Changes to an antibody Fv against a winged helix-turn-helix protein

A phenylalanine on one of the target's helices marked the binding site, forming a nonpolar patch with an alanine and a tyrosine beside a run of polar residues. The target was a winged helix-turn-helix domain-containing protein from Candidatus Marinimicrobia, possibly one domain of it.

Target sequence: MSKMKITQCSQVLNHMLNFGGITSMQAFKAYGITRLSARIHDLEKAGFEISHEVVVQDDGIHYTRYKLKKEYSLGDYIKNRVAKELG

Starting Fv: VH: QVQLVQSGAEVKKPGSSVKVSCKAFGGTFSRYFISWVRQAPGQGLEWMGRIWPDDGKTNYAQKFQGRVTLIADKSTNTAYMELSSLRSEDTAVYYCAGLLSSGSGKITDIWGQGTMVTVSS VL: DIQMTQSPSSLSASVGDRVTITCRASQGILINLAWYQQKPEKAPKSLIYAINRLQSGVPSRFSGSGSGTDFTLTISSLQPEDFATYYCQQDLGAPSTFGGGTKVEIK

Predicted structure:
């Protein structure tokens, strides 16, 4: 995984930890990430359990909000040995 | 290119509140995470909290929970930190710091000049 | 909260010396480690982010290394302008925390 993708995965993970979830618009505005779904896939391959909530707007447009399925503490994160392959 | 400029020094009495401003010049304020960090005389750096101006969401250090309020005003490119119930140990320089990430993974970190807040009777 | 233990708290060195400052996190922080330089009566200046990536305009004599919980800032050849206090910071999750600082004095 490239240095850019590792950094983007870390930013996405941190955002979900600190703000409760992330969308493609938030990822772009905050981090310049244009392919959030690919970073979510990378995190899922690394063993993170991530929910995909579809949000439907009044005009019929929909988007996905991604959340960690359980409240990871920083200690739990260390015990997840798959996560150290990202760092 | 982007600069953060903070409000001037303040002298406050115990029990009062202070509100420090942090105005961004030369760029889009809402792209930055704004953190507040203080430093008591002769001491290290102490993180107080962070706000993302785009949606106003905050994280606070537990030590300051209930006393600190962070605000961002996108229309004026200004962040504010309000600290209530001041005590002498709140005497410190208060910094705002902005963090901007690019799509390439580069991170730009900018700091305001600091605001001295003195709490004395 | 993640504690950041920084050592030494101070050191004295000569121009041209190699200086090493260490930081240990109480638990793993992935790549979420930054180094700052602060001169008297000035705001901190970011030197390094993501363990080892230099900020723009930072001289190449500064380098960062480490992983997991153990991190190092190295100044390969100390210059007169490098006398300052250095801080590490973790920013994996709130609250973010700083190390206690290392004061570098030039003889």
């Amino acid at each position: 995984m490239s240095k850019m993708k590792i950094t983007q995965c870390s930013q996405v993970l941190n955002h979900m930890l600190n703000f409760g979830g992330i969308t493609s618009m938030q990822a772009f505005k905050a981090y310049g990430i244009t392919r959030l779904s690919a970073r979510i896939h990378d995190l899922e391959k690394a063993g993170f359990e991530i929910s995909h909530e579809v949000v439907v707007q009044d005009d019929g447009i929909h988007y996905t909000r991604y959340k960690l399925k359980k409240e990871y503490s920083l200690g739990d994160y260390i015990k997840n040995r798959v996560a150290k392959e990202l760092g | 290119q982007v600069q953060l400029v903070q409000s001037g020094a303040e002298v406050k009495k115990p029990g009062s509140s202070v509100k420090v401003s942090c105005k961004a010049f030369g760029g889009t304020f809402s792209r930055y995470f704004i953190s507040w960090v203080r430093q008591a005389p002769g001491q290290g750096l102490e993180w107080m909290g962070r706000i993302w101006p785009d949606d106003g969401k905050t994280n606070y250090a537990q030590k300051f929970q209930g006393r600190v309020t962070l605000i961002a005003d996108k229309s004026t490119n200004t962040a504010y930190m309000e600290l209530s119930s001041l005590r002498s140990e709140d005497t410190a320089v208060y910094y705002c710091a902005g963090l901007l990430s690019s799509g390439s993974g580069k991170i730009t970190d900018i700091w305001g000049q600091g605001t001295m807040v003195t709490v004395s009777s | 909260d993640i504690q950041m233990t920084q050592s030494p708290s101070s050191l004295s060195a000569s121009v041209g010396d190699r200086v090493t400052i260490t930081c240990r996190a109480s638990q793993g922080i992935l790549i979420n480690l930054a180094w700052y330089q602060q001169k008297p009566e000035k705001a901190p200046k970011s030197l390094i982010y993501a363990i080892n990536r230099l900020q723009s305009g930072v001289p190449s004599r500064f380098s960062g290394s480490g992983s997991g919980t153990d991190f190092t800032l190295t100044i390969s050849s100390l210059q007169p302008e490098d006398f300052a206090t250095y801080y590490c910071q973790q920013d994996l999750g709130a609250p973010s925390t700083f190390g206690g600082g290392t004061k570098v004095e030039i003889k």

All structures and effects on binding were predicted by computer, and none was measured. Numbering is sequential along each chain. Antibody residues are labelled heavy or light, and all others belong to the target.

Heavy Phe33Ala/Asn59Gly/Ser102Tyr ranked far worse than the starting Fv, the initial parent sequence. Heavy Phe33 had rested against target Phe19, Ala30 and Tyr31, heavy Asn59 had hydrogen-bonded to the Asn18 backbone, and heavy Ser102 had grazed Tyr31. The mutant could not be placed reliably, perhaps because it lost both an aromatic ring and a polar anchor.

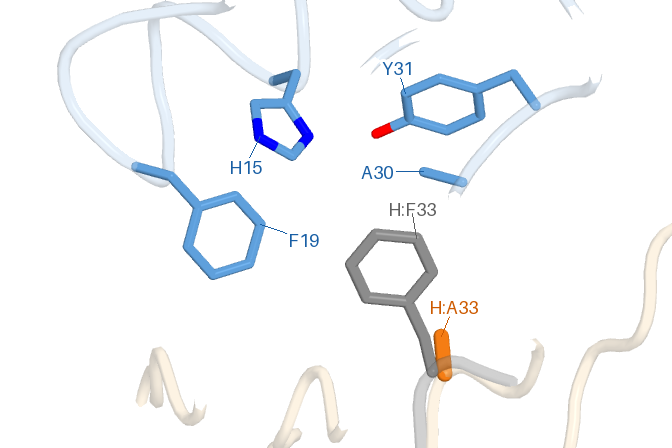
Heavy Phe33Ala is overlaid on the parent pose, with the old side chain gray, the new one orange and target His15, Phe19, Ala30 and Tyr31 blue. Only one of the repeated predictions is pictured each time, with dashes for its possible hydrogen bonds; some don't hold up in repeat predictions, and the text doesn't count them.

The predicted effect of heavy Phe33Ala/Asp54Val/Ser101Trp was strongly negative. Besides removing the same ring, it took away the groups behind the heavy Asp54 salt bridge to Lys29 and the heavy Ser101 hydrogen bond to Gln11. No dependable pose emerged, and any of these losses could have contributed.

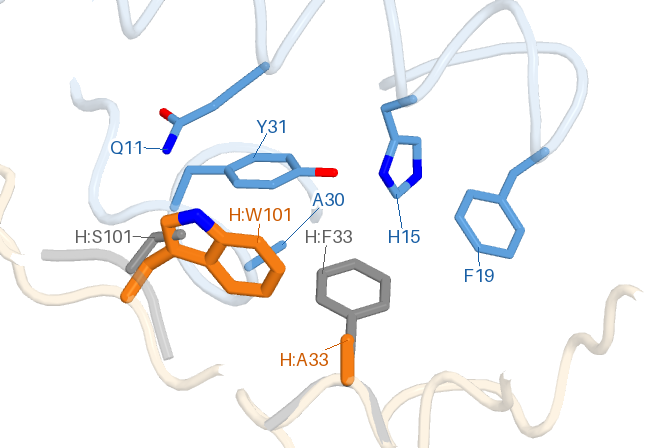
Heavy Ser101Trp and Phe33Ala are overlaid on the parent pose beside target Gln11, Phe19 and Tyr31.

Heavy Arg31Trp/Ser101Leu with light Leu30Asn also ranked far worse, leaving the binding mode uncertain. Heavy Arg31 had only brushed Lys29 and Ala30, as light Leu30 had Leu13 and Ala83. Heavy Ser101 was more closely engaged, and leucine, bulkier and lacking a hydroxyl, may have fitted poorly against Gln11 and Tyr31.

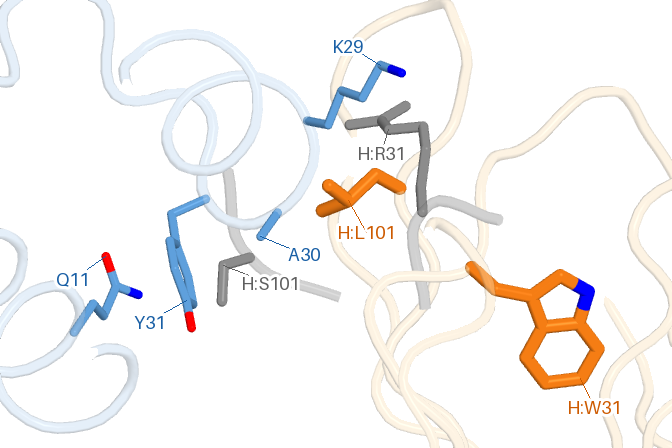
Heavy Ser101Leu and Arg31Trp appear on the parent pose with target Gln11, Lys29 and Tyr31.

Heavy Asp54Trp/Lys57Phe/Asn59Ile had a large negative predicted effect. Heavy Lys57 had lain against Phe19, close to the like charge of Arg65. Removing that repulsion apparently did not offset losing the groups that bonded to Lys29 and Asn18, and the mutant, with its more hydrophobic CDR-H2, had no reliable placement.

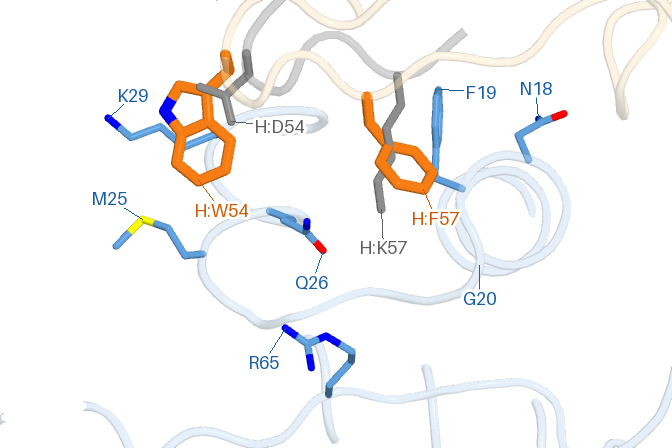
Heavy Lys57Phe and Asp54Trp are shown with target Phe19, Lys29 and Arg65.

Heavy Trp52Phe with light Gly93Lys/Ala94Ser ranked better and became the parent sequence. The smaller ring still lay against Lys29 and Ala30 but gave up its packing with His15 and Gln26. Light Lys93 grazed Asn14, Asn18 and Glu71, where glycine had reached only Asn18, and light Ser94 kept the backbone hydrogen bond to Asn18. Asn14 switched its hydrogen bond from light Asn32 to the light Leu92 backbone. The gain could not be assigned to any one change.

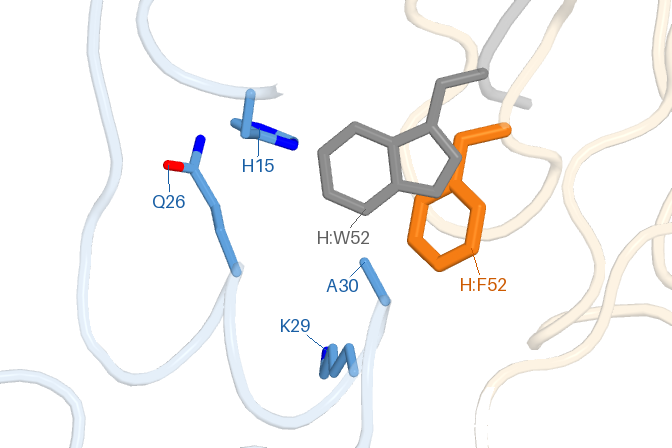
Heavy Trp52Phe is shown with target His15, Gln26, Lys29 and Ala30.

For heavy Ile107Lys with light Arg53Thr/Ser94Asn, the predicted effect was about neutral, and the parent sequence was kept. Light Thr53 hydrogen-bonded to Lys3, against which the arginine had packed, and light Asn52 gained a bond to the same lysine. Heavy position 107 still only skimmed Gln11. Light position 94 again held Asn18 through its backbone, which may explain its tolerance of different side chains.

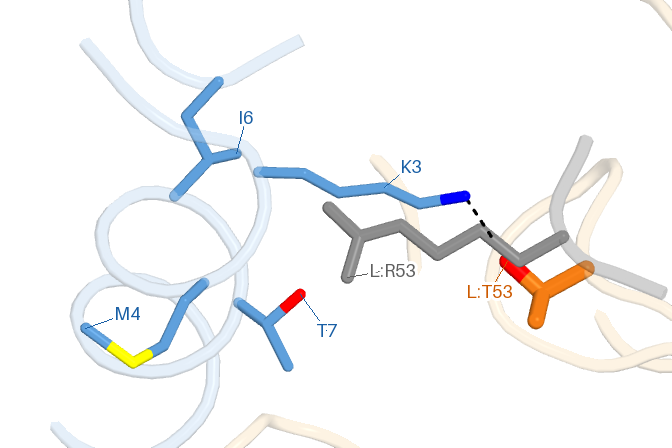
Light Arg53Thr is shown with target Lys3, Met4, Ile6 and Thr7.

Heavy Asn59Asp/Ser104Arg/Gly105Ala ranked far worse, with no trustworthy pose. Heavy Asn59 had contacted Phe19 and bonded to the Asn18 backbone, and aspartate lacks the amide's hydrogen-bond donor. Heavy Ser104 and Gly105 had just reached Met4, the latter also Thr7, so added bulk in CDR-H3 was another possible cause.

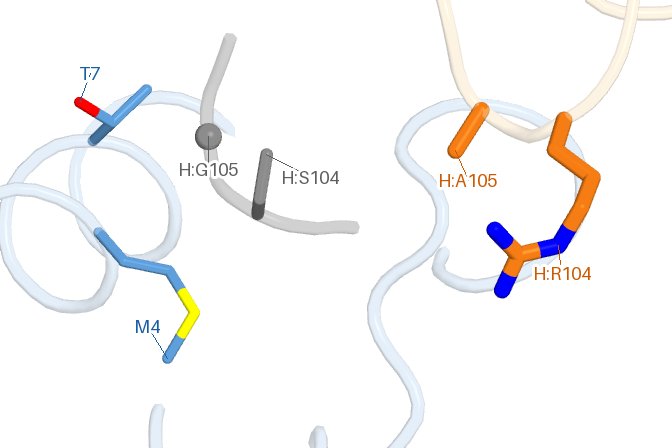
Heavy Gly105Ala and Ser104Arg are overlaid on the parent pose near target Met4 and Thr7.

Combining heavy Leu100Pro/Gly105Asp with light Lys93Gln gave a strongly negative predicted effect. The Fv adopted a different pose, with heavy Asp105 grazing Ser73 and light Gln93 grazing Arg81 and Glu85. Heavy position 100 had no stable contact before or after, so any effect of the proline probably came through loop shape.

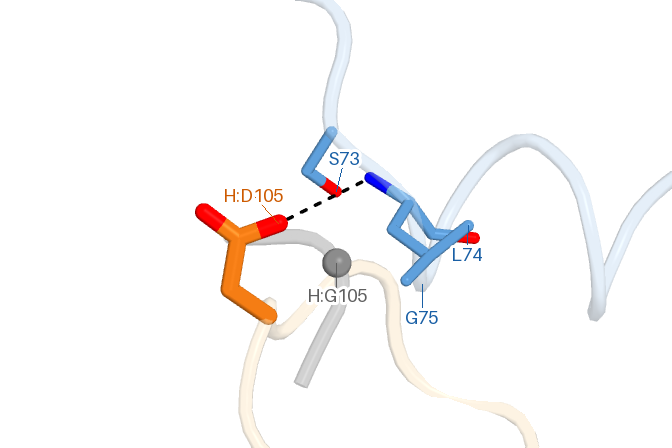
Heavy Gly105Asp is shown near target Ser73, Leu74 and Gly75, with the parent laid onto the mutant's pose.

The heavy Arg31Asp/Lys57Trp/Gly105Asn mutant ranked far worse and could not be positioned with confidence. In the parent sequence, heavy Arg31 hydrogen-bonded to the Lys29 backbone and heavy Lys57 leaned on Phe19. Disturbing these contacts, or replacing a flexible glycine near Met4 and Thr7, may have been responsible.

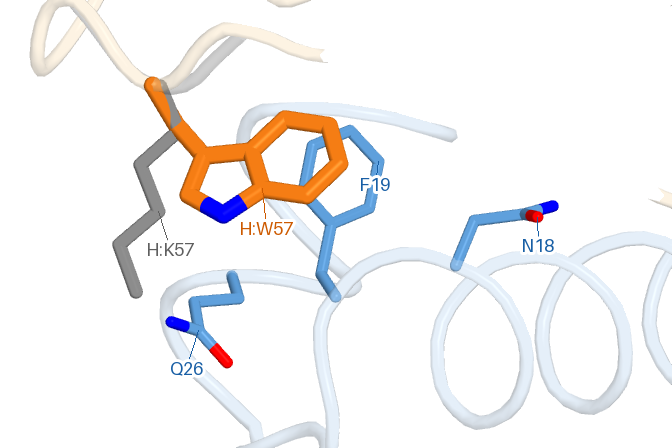
Heavy Lys57Trp appears on the parent pose with target Asn18, Phe19 and Gln26.

Heavy Phe52Ser with light Asn32Asp/Leu92Phe ranked worse. Previously, heavy Phe52 had covered Lys29 and Ala30, light Asn32 had bonded to Ser10, and light Leu92 had nestled against Asn14, Leu17 and Leu74. In the mutant's altered pose, light Asp32 formed a salt bridge with Arg81 and a hydrogen bond with Tyr77, while the other two made only glancing contacts. The new pairings apparently did not make up for the old.

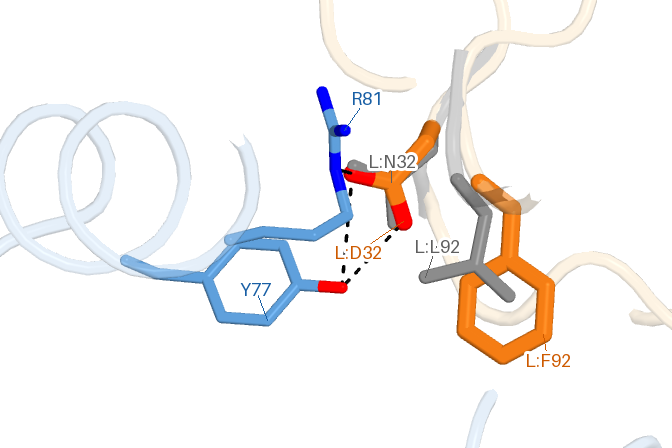
Light Leu92Phe and Asn32Asp are shown with target Tyr77 and Arg81, with the parent laid onto the mutant's pose.

On its own, heavy Lys106Glu had a large negative predicted effect and left no dependable pose. The lysine had made no persistent target contact, so contacts did not explain the result. Charge reversal may have disturbed CDR-H3.

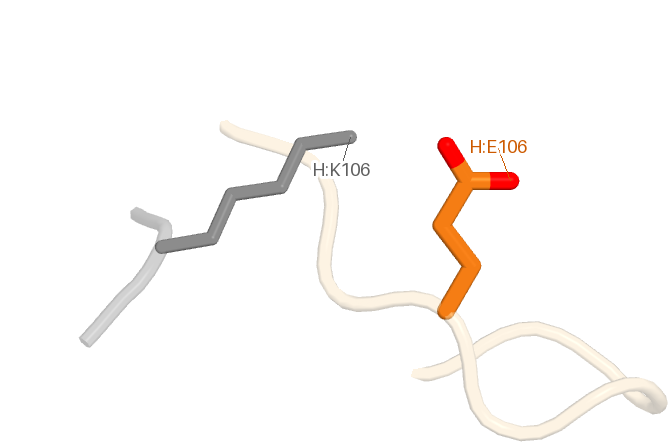
Heavy Lys106Glu is overlaid on the parent pose, with no target residue close enough to draw.

The predicted effect of heavy Asp54Asn/Ser102Lys/Ile107Lys was negative. Heavy Asn54 still lay against Lys29 but, being uncharged, formed no salt bridge. Heavy Lys102 bonded to Gln11 through its backbone, and heavy Lys107 made no lasting contact. Elsewhere, heavy Gly103 traded its bond to Gln8 for one to the Tyr31 backbone, and light Ile31 lost its packing on Ile6 and Ser10. New light-chain bonds to Asn14 and Asn18 apparently did not compensate.

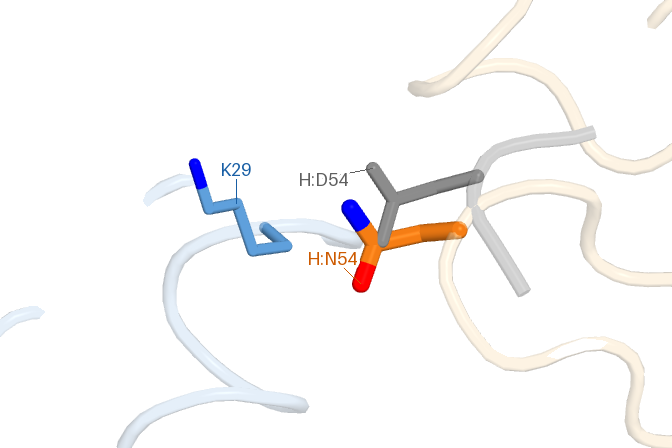
Heavy Asp54Asn is shown with target Lys29.

Heavy Arg31Leu/Ser101Thr with light Asn32Tyr ranked far worse, and its placement was uncertain. The three replaced residues had hydrogen-bonded to the Lys29 backbone, Gln11 and Ser10, respectively. Leucine has no polar group, and the larger threonine and tyrosine may have fitted poorly at these close contacts.

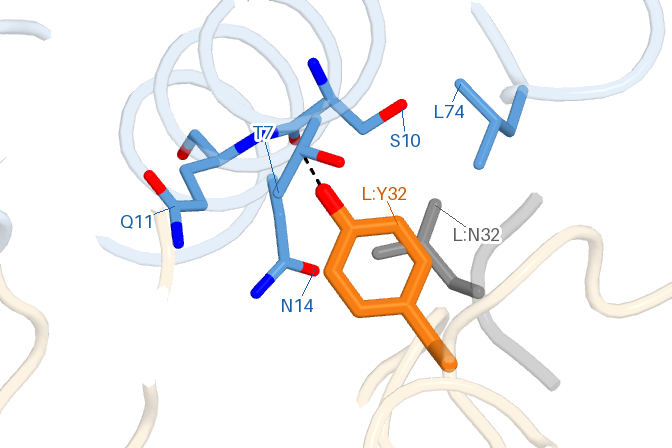
Light Asn32Tyr is shown with target Thr7, Ser10, Gln11 and Asn14.

Heavy Arg50Tyr alone ranked far worse, again without a reliable pose. The arginine's faint contacts with Asn18 and Phe19 hardly accounted for this, although a rigid ring might have crowded neighbouring interface residues.

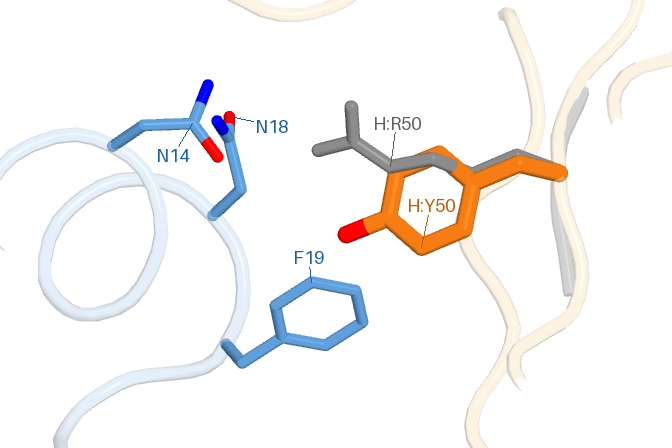
Heavy Arg50Tyr is overlaid on the parent pose beside target Asn14, Asn18 and Phe19.

The single change heavy Pro53Ala had a positive predicted effect, and this mutant became the parent sequence. Neither residue made steady contact with the target, so the contacts offered no explanation. Removing the proline may have let CDR-H2 seat the flanking heavy Phe52 and heavy Asp54 more comfortably.

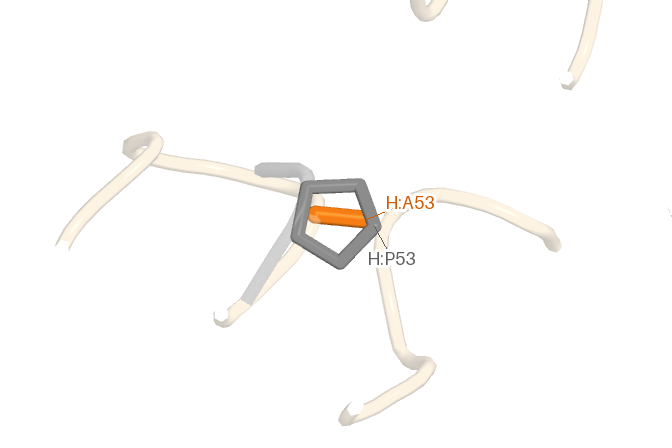
Heavy Pro53Ala is shown, with no target residue near enough to draw.

Heavy Ala53Ser/Gly105Asp with light Lys93Gln ranked far worse and had no well-defined binding mode. Heavy Ala53 had made no stable contact, heavy Gly105 had skimmed Met4 and Thr7, and light Lys93 had brushed Asn18. Such slight contacts explained little. Every mutant lacking this glycine ranked far worse, suggesting a role in loop shape, although it was never changed alone.

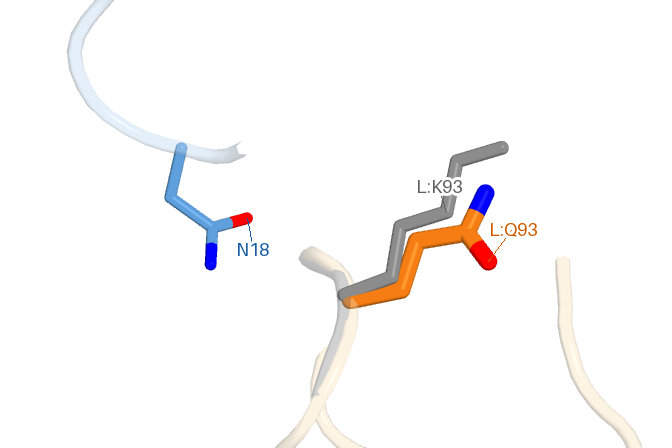
Light Lys93Gln appears on the parent pose with target Asn18.

The best design carried heavy Trp52Phe/Pro53Ala and light Gly93Lys/Ala94Ser. It ranked far better than the starting Fv, and its interface was predicted with moderate confidence.

Final Fv: VH: QVQLVQSGAEVKKPGSSVKVSCKAFGGTFSRYFISWVRQAPGQGLEWMGRIFADDGKTNYAQKFQGRVTLIADKSTNTAYMELSSLRSEDTAVYYCAGLLSSGSGKITDIWGQGTMVTVSS VL: DIQMTQSPSSLSASVGDRVTITCRASQGILINLAWYQQKPEKAPKSLIYAINRLQSGVPSRFSGSGSGTDFTLTISSLQPEDFATYYCQQDLKSPSTFGGGTKVEIK

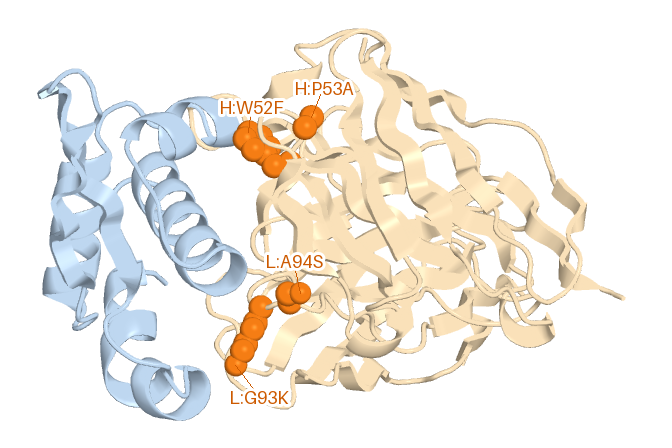
The final complex is shown with the target pale blue, the Fv pale orange and the side chains that differ from the start as orange spheres.

Overall, the predictions favored an aromatic ring at heavy 33 over target Phe19, Ala30 and Tyr31, with heavy Lys57 and heavy Asn59 also resting on Phe19. Lys29 was best met by phenylalanine at heavy 52 and a negative charge at heavy 54. Small polar side chains at light 32, heavy 101 and heavy 59 hydrogen-bonded to Ser10, Gln11 and the Asn18 backbone, respectively. The CDR-L3 backbone held Asn14 and Asn18, while leucine at light 92 packed on Leu17. These preferences were inferred from combined changes, whereas single changes favored alanine over proline at heavy 53 and argued against tyrosine at heavy 50 or glutamate at heavy 106. The predictions also went against mutants that stripped the aromatic rings, put bulky or hydrophobic groups at the polar anchors, or replaced heavy Gly105.